# Tuning a minibinder against a tail assembly chaperone

The starting design was an 89-residue helical minibinder against a tail assembly chaperone, possibly just one domain of it.

Target: MAAKNDDLRVGYDIVFADGATRKIKPLTIRQLRSFMKVMDKMQDLDTEDTTQSMSDEDIDNMVEAAAIALSKVDKELSEDSDALEDALDLRCFGALMAASMGNDPNLDQ

Starting binder: MSEEKKEKLRKKIEKILKKIGEVVNIGVKKFIRKMRGLSIEELELLLEFLKIVENILKEAQKSGDEERERQIKAAKFLLRILIKYFFSQ

Backbone model:
């Protein structure tokens, strides 16, 4: 009857595009600071303009945000941007972002 | 029926988009127009993604000012990715 320290925080299992399942917990404060800086890079994009295409910079920002979120869960993946791009799809990215902010990615089922 | 399922999905998406539009300015009318060209698979993915955004925004409205700002930024980030993924290709 032993409590595990990592079981004290809520985590959400997310299936990635590489087929692996990873348990994602809310970001620590250190992670959150870096995460919000990445999000600020995309604040200059016009969300009302539906004609803008996905650029390499947009993809790099997505990968950087995901790397921050995975840095304590799968450090090796978080440090390999090519592998991370192969592990991400839109569905798991949305879930990863929600879980990172402390929100249940499966809510409202 | 494939078309009946698409219309059901579109109605669900429209309801969520209008709720999101109350908090974040996203061009709801343009979004609704653009989604008419999406397949069932694309509509299902879009619906799933928008439910995540809606949940983030619902939690933001219950949060203090600093947490609310962070949640809104995350929702905007996801919406930008969604728009570029579904509508600019």
């Amino acid at each position: 009857m032993a409590a595990k320290n990592d079981d004290l925080r809520v985590g959400y299992d997310i299936v990635f595009a590489d087929g692996a399942t990873r348990k994602i917990k809310p970001l620590t404060i250190r992670q959150l600071r870096s995460f919000m800086k990445v999000m600020d890079k995309m604040q200059d994009l016009d969300t009302e303009d539906t004609t803008q295409s996905m650029s390499d910079e947009d993809i790099d920002n997505m990968v950087e945000a995901a790397a921050i979120a995975l840095s304590k869960v799968d450090k090796e993946l978080s440090e390999d941007s090519d592998a991370l791009e192969d592990a991400l799809d839109l569905r798991c990215f949305g879930a990863l972002m929600a879980a990172s902010m402390g929100n249940d990615p499966n809510l409202d089922q | 029926m494939s078309e009946e399922k698409k219309e059901k999905l579109r109605k669900k998406i429209e309801k969520i988009l209008k709720k999101i539009g109350e908090v974040v300015n996203i061009g709801v009318k343009k979004f609704i127009r653009k989604m008419r060209g999406l397949s069932i698979e694309e509509l299902e993915l879009l619906l799933e993604f928008l439910k995540i955004v809606e949940n983030i925004l619902k939690e933001a409205q219950k949060s203090g000012d600093e947490e609310r700002e962070r949640q809104i930024k995350a929702a905007k980030f996801l919406l930008r990715i969604l728009i570029k993924y579904f509508f600019s290709q």

Binder helix 4 lay across a methionine-rich surface, with Phe77, Leu78 and Ile81 against target Phe93 and its neighbours, and Lys73 and Lys84 paired with target Asp40 and Asp58. Helix 3 covered target Leu90, Arg91 and Gly94. All structures and binding effects here are model predictions, not experimental findings. Substitutions always refer to the binder, and each mutant was compared with the incumbent, the best design so far.

## 1. F77Y, K84R

Predicted affinity rose, making this mutant the incumbent. Tyr77 kept the ring's hydrophobic contacts and hydrogen-bonded to target Asn61. Arg84 preserved the salt bridge to target Asp58 and added a hydrogen bond to Gln52. Either could have helped.

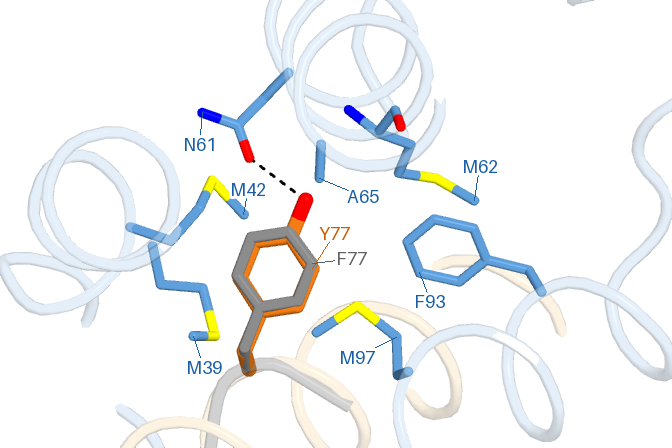
F77Y near target Met39, Asn61 and Phe93, with the old side chain gray, the new one orange and target residues blue. Here and below, any dashes link polar atoms that lie close in one sampled model; the description keeps to bonds found in a majority of the models.

## 2. Q71I, I81Y

Computed binding dropped sharply, and no reliable pose emerged. Isoleucine could not replace Gln71's hydrogen bonds to target Met101 and Asn103, and tyrosine may have crowded the space where Ile81 met target Met62 and Phe93.

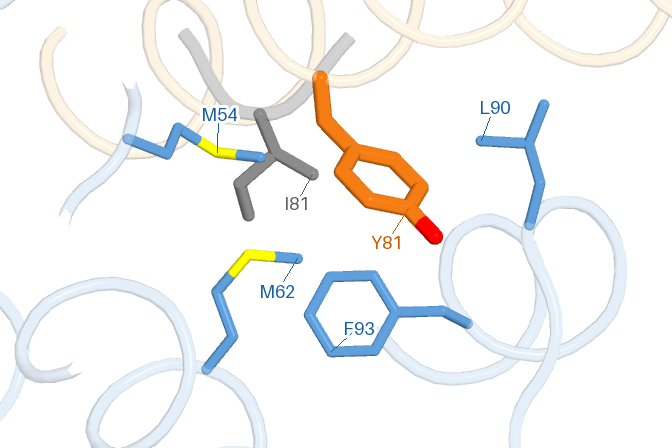
I81Y beside target Met54, Met62 and Phe93.

## 3. L45R, E48Y, A74N, L78H

The modelled interaction got much weaker, leaving the binder's placement uncertain. Polar groups at 74 and 78 probably suited the target's Met39, Met97 and Met101 poorly, while Arg45 put a positive charge where leucine had touched target Arg91.

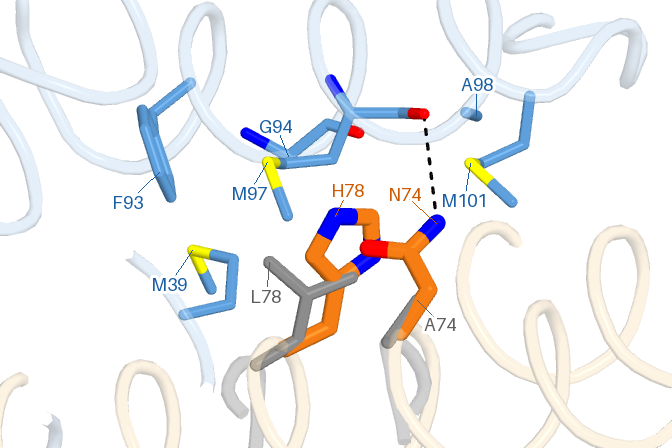
L78H and A74N near target Phe93, Met97 and Met101.

## 4. R80I, F87L

Predicted affinity was far lower, without a dependable pose. Arg80 had lain along target Met42 and Leu45, whereas Phe87 only grazed target Thr50, so losing the long arginine seemed the likelier cause.

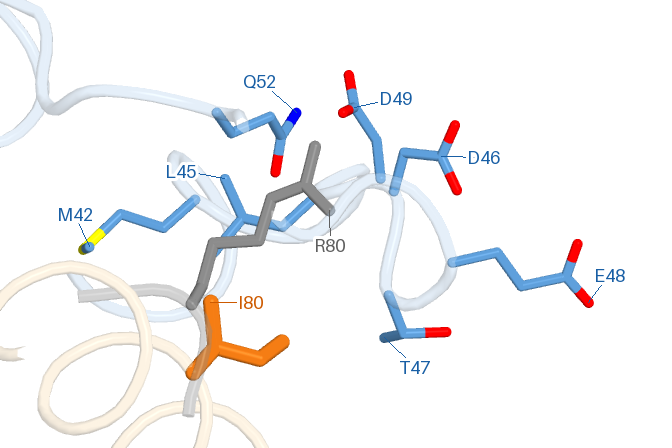
R80I near target Met42, Leu45 and Asp46.

## 5. R70Y, R80Y

Computed binding fell steeply. Both tyrosines kept the arginines' packing partners, and Tyr80 even hydrogen-bonded to target Asp58. Binder Tyr77 lost its bond to target Asn61, but the contacts hardly explained so large a drop. Removing positive charge against an acidic target may have mattered.

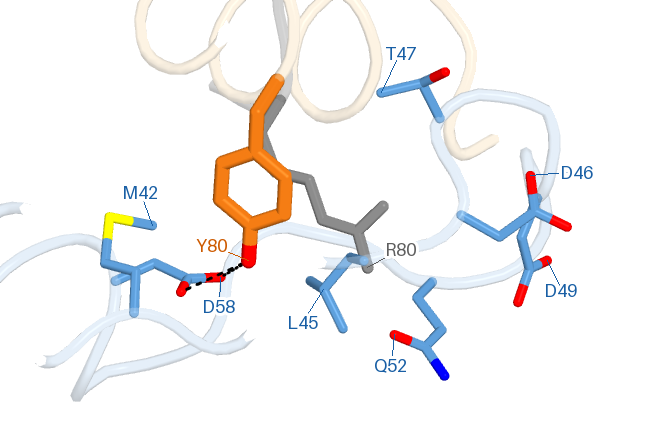
R80Y near target Met42, Leu45 and Asp58.

## 6. K34R, I81A

The modelled interaction weakened greatly, and no convincing complex formed. K34R was a conservative swap at the fringe. I81A was more suspect, since alanine would probably leave a cavity against target Met62 and Phe93.

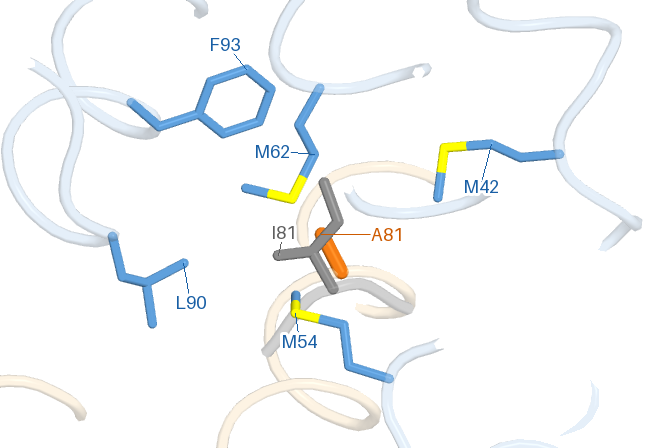
I81A beside target Met42, Met62 and Phe93.

## 7. E48I

Predicted affinity was essentially unchanged, so the incumbent stayed. Ile48 still leaned on target Arg91 but could not form the glutamate's salt bridge. That ion pair apparently added little, or hydrophobic contact compensated.

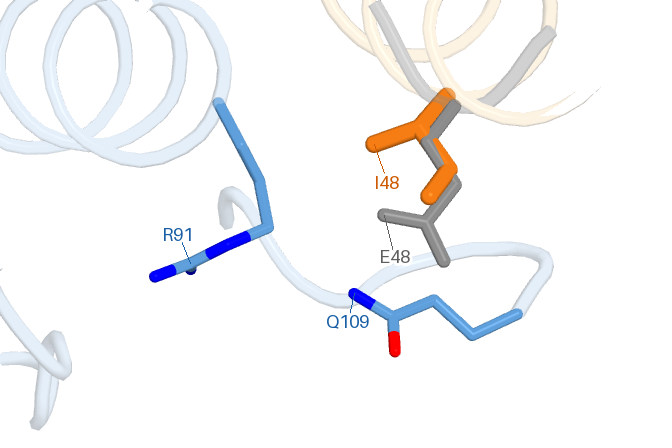
E48I beside target Arg91 and Gln109.

## 8. G27K, E66I, E67D, Y77F

Computed binding went up, and all four substitutions were carried forward. The restored Phe77 gave up the hydrogen bond to target Asn61 but reached Val38, Met62 and Ala65, so the hydroxyl looked dispensable. The other three positions made little or no contact, although neighbouring binder Ile26 and Lys30 now engaged the target's loop around Thr47. No single substitution could be credited.

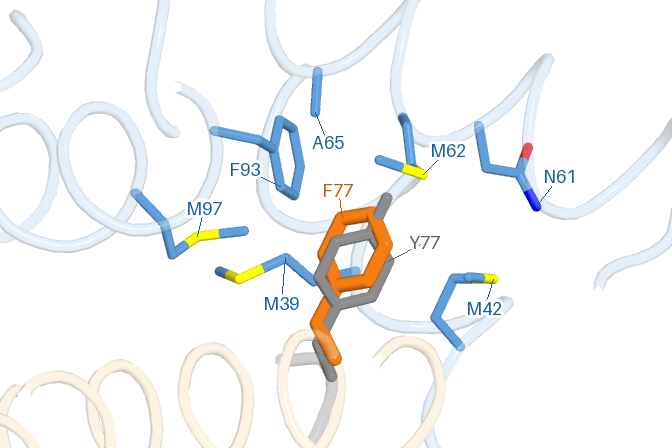
Y77F among target Met39, Asn61, Met62 and Phe93.

## 9. I52A, A74M

Predicted affinity fell a long way. Ala52 still touched target Gly94 but lost Leu107. Met74 added contacts with target Phe35 and Met39, yet its bulk may have disturbed the close seating that alanine allowed.

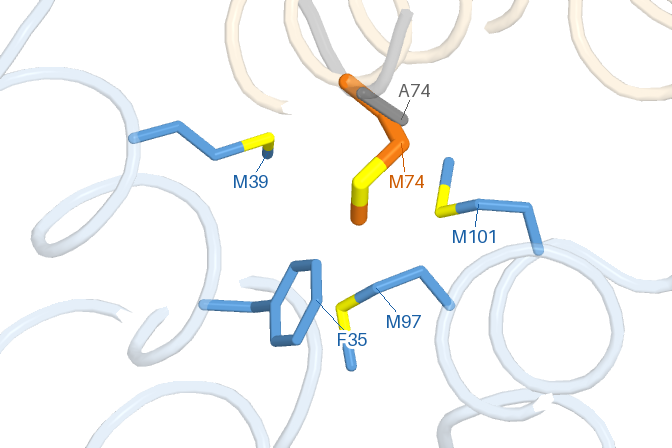
A74M near target Phe35, Met39, Met97 and Met101.

## 10. F49N

The modelled interaction got stronger, giving a new incumbent. Phe49 had rested on target Leu90, which Asn49 only brushed. Meanwhile binder Leu82 gained contact with Leu90, and Ile81 with target Met42. Removing the ring plausibly let helix 4 settle differently.

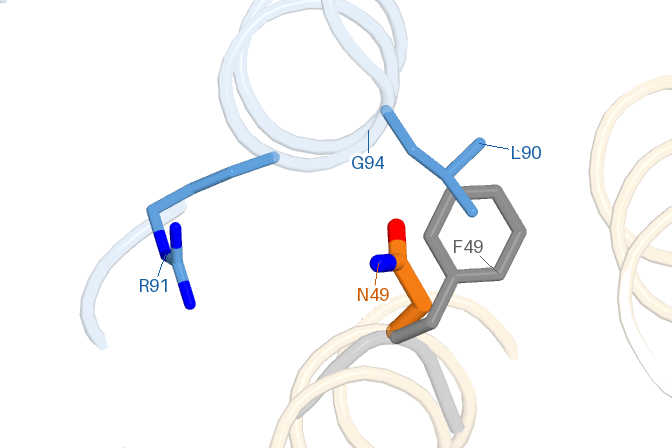
F49N beside target Leu90, Arg91 and Gly94.

## 11. L79D, I83K

Computed binding went down heavily, with no trustworthy pose. Leu79 had packed against target Leu45, and aspartate there probably brought unwelcome charge to a loop bearing Asp44 and Asp46. Ile83 had made only glancing contact.

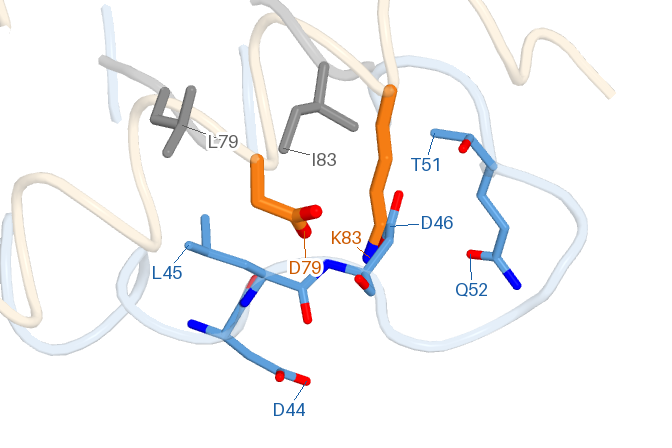
I83K and L79D, overlaid on the incumbent's pose, near target Asp44, Leu45 and Asp46.

## 12. R70K, F77H, R84E, F87Y

Predicted affinity was much lower, and the binding arrangement was unresolved. His77 put a smaller, more polar ring into the hydrophobic pocket. Glu84 reversed a charge that had paired with target Asp46 and Asp58. Either could have been enough.

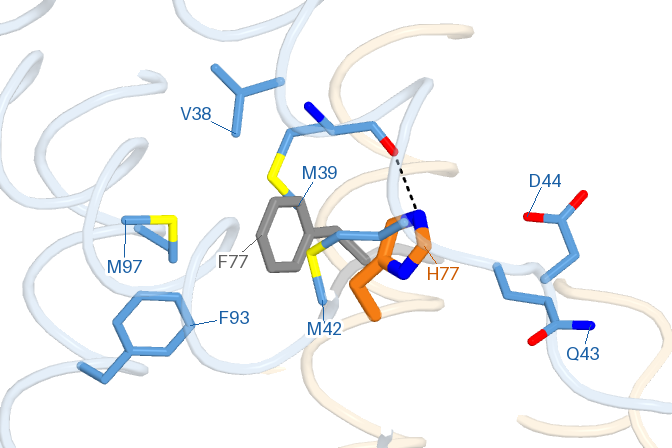
F77H near target Met39, Met42, Phe93 and Met97.

## 13. A74E

This lone substitution made the modelled interaction far weaker. Ala74 had touched target Met101, and Glu74 also reached Phe35 and Met97, likely burying a carboxylate among nonpolar groups. Together with the asparagine and methionine mutants, this suggested a site for something small and nonpolar.

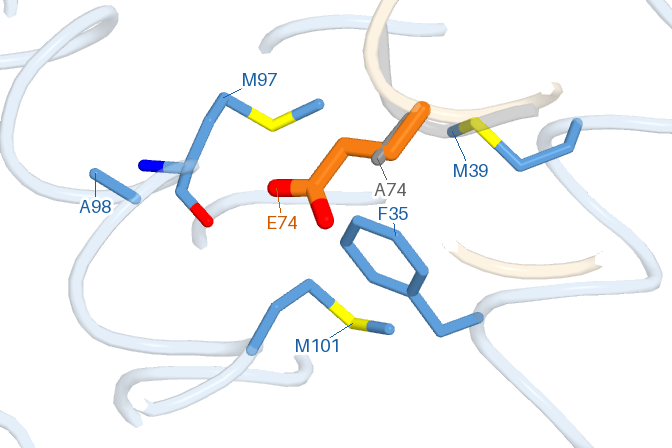
A74E near target Phe35, Met97 and Met101.

## 14. R70L, Q71L, I81L, R84E

Computed binding plunged, and the binder found no well-defined position. Glu84 again presumably faced repulsion from target Asp46 and Asp58. Leu71 could not keep the hydrogen bond to target Asn103, and Leu81 changed the shape presented to Met42, Met54 and Met62. Their effects were inseparable.

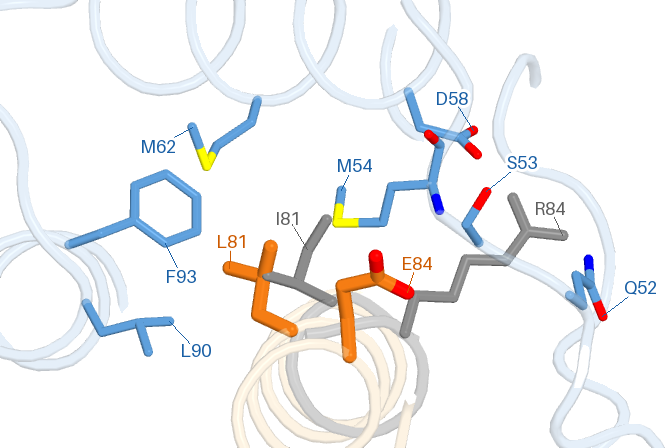
R84E and I81L near target Met54, Asp58 and Met62.

## 15. L45S, K76N, L78Y, F87L

Predicted affinity dropped substantially. Binder Ser45 lost the packing against target Leu90 and Arg91, and Asn76 lost target Leu45. New hydrogen bonds, from Asn76 to target Gln43 and from Tyr78 to the Leu90 backbone, apparently could not repay the lost hydrophobic contact.

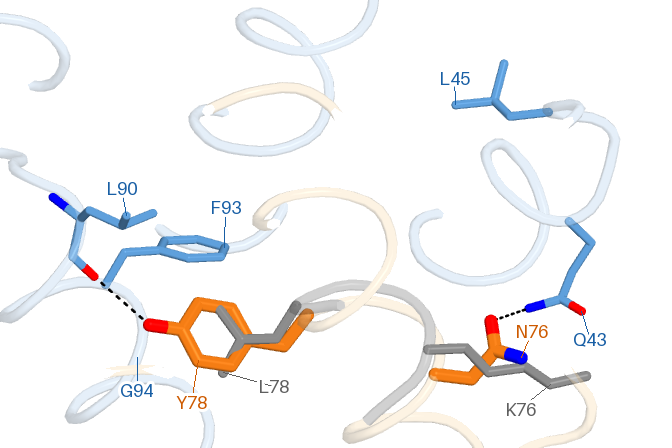
L78Y and K76N near target Gln43, Leu45, Leu90 and Phe93.

## 16. L45Q, E48D

Computed binding went down. Neither new side chain held steady contact, leaving target Leu90 and Arg91 less covered. Since E48I had been tolerated, lost packing was a better explanation than the lost salt bridge.

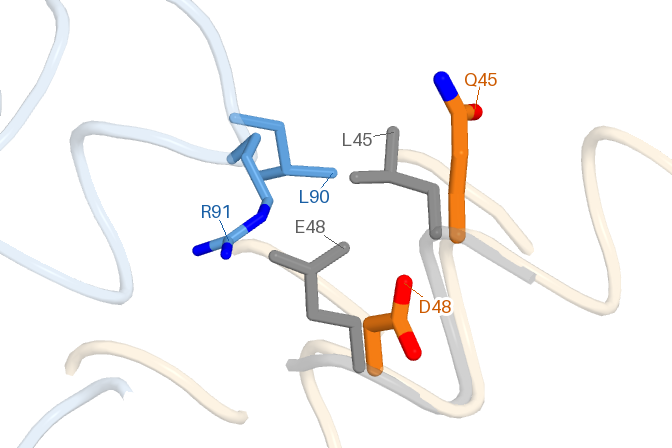
L45Q and E48D beside target Leu90 and Arg91.

## 17. R70A, K76I

Predicted affinity was higher, and this mutant became the incumbent. Ala70 released target Leu32 but kept Met36, which binder Glu69 now also touched. Ile76 retained the lysine's partners, target Gln43 and Leu45, perhaps matching the leucine better. Both substitutions removed positive charge, so overall charge was evidently no simple guide.

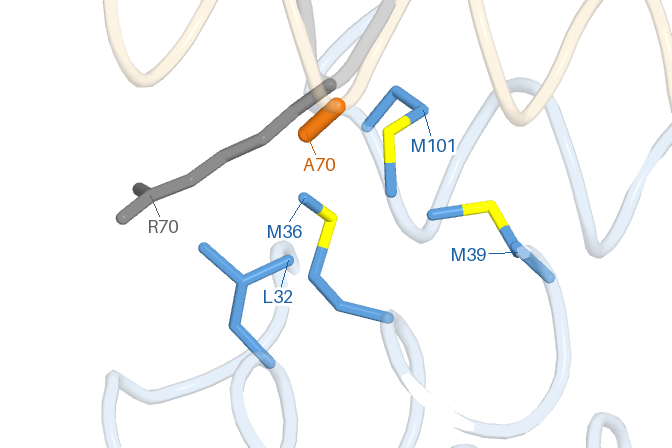
R70A near target Leu32, Met36 and Met39.

## 18. L45I, I56N, I76Y, F87N

The modelled interaction got weaker. Asn56, Tyr76 and Asn87 gained hydrogen bonds to target Asn103 and the backbones of Leu45 and Gln52, respectively. However, binder Ile45 lost target Arg91, and Tyr76 lost target Gln43. Fit may again have mattered more than added polar bonds.

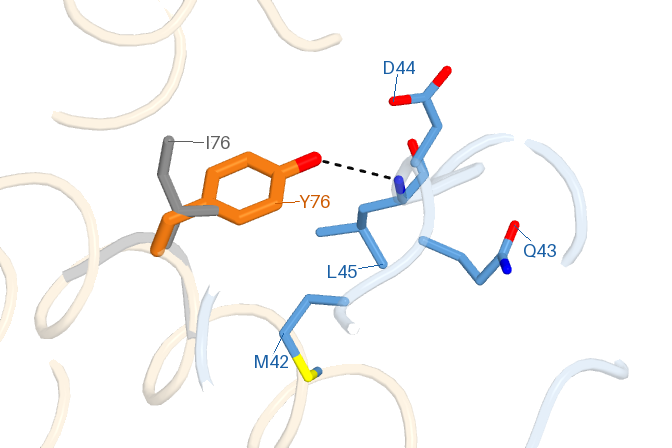
I76Y beside target Gln43, Asp44 and Leu45.

## 19. K12E, R80K

Predicted affinity fell. Position 12 had no steady target contact either way, making R80K the likelier cause. Lys80 kept target Met42 and the hydrogen bond to the Asp44 backbone, but lost the salt bridge to Asp58. Arginine's broad guanidinium group probably spanned these partners better.

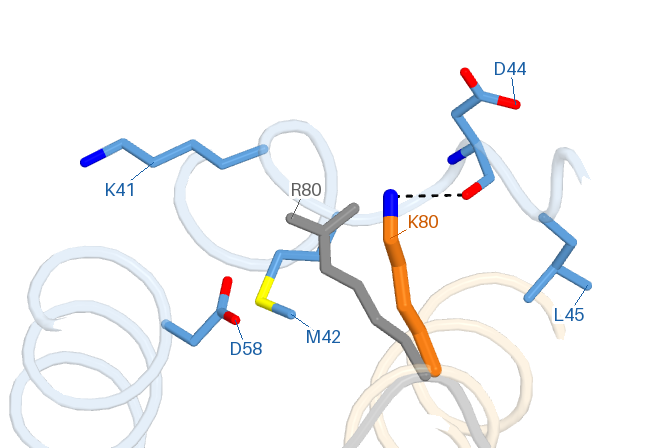
R80K near target Met42, Asp44 and Asp58.

## What this target wants from a binder

Mutant 17 was the best overall, with a confidently modelled interface and far higher predicted affinity than the start. It carried G27K, F49N, E66I, E67D, R70A, K76I and K84R, with position 77 back to phenylalanine.

Final binder: MSEEKKEKLRKKIEKILKKIGEVVNIKVKKFIRKMRGLSIEELELLLENLKIVENILKEAQKSGDIDREAQIKAAIFLLRILIRYFFSQ

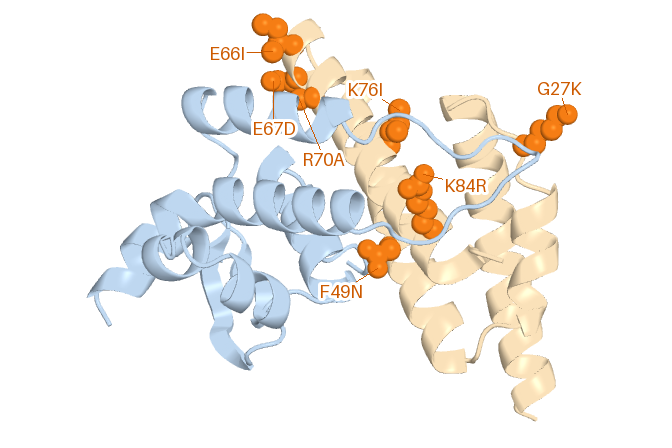
The final complex, with the target pale blue, the binder pale orange and side chains that differ from the start as orange spheres.

The predictions favored a closely fitted hydrophobic face on binder helix 4: Phe77 and Ile81 among the target's methionines, Leu78 against target Phe93, and a small Ala74 against target Met101. Around it, they favored arginines at 80 and 84 facing target Asp58, Ile76 and Leu79 on target Leu45, and Gln71 bonded to target Asn103. Lys73 paired with target Asp40 but was never varied. On helix 3, binder Leu45 covered target Leu90 and Arg91, position 48 tolerated isoleucine, and asparagine beat phenylalanine at 49.

Most of these preferences were inferred from combined substitutions. The predictions argued against charge or bulk at 74, reshaping Ile81, acidic residues at 79 or 84, and trading snug packing for extra hydrogen bonds.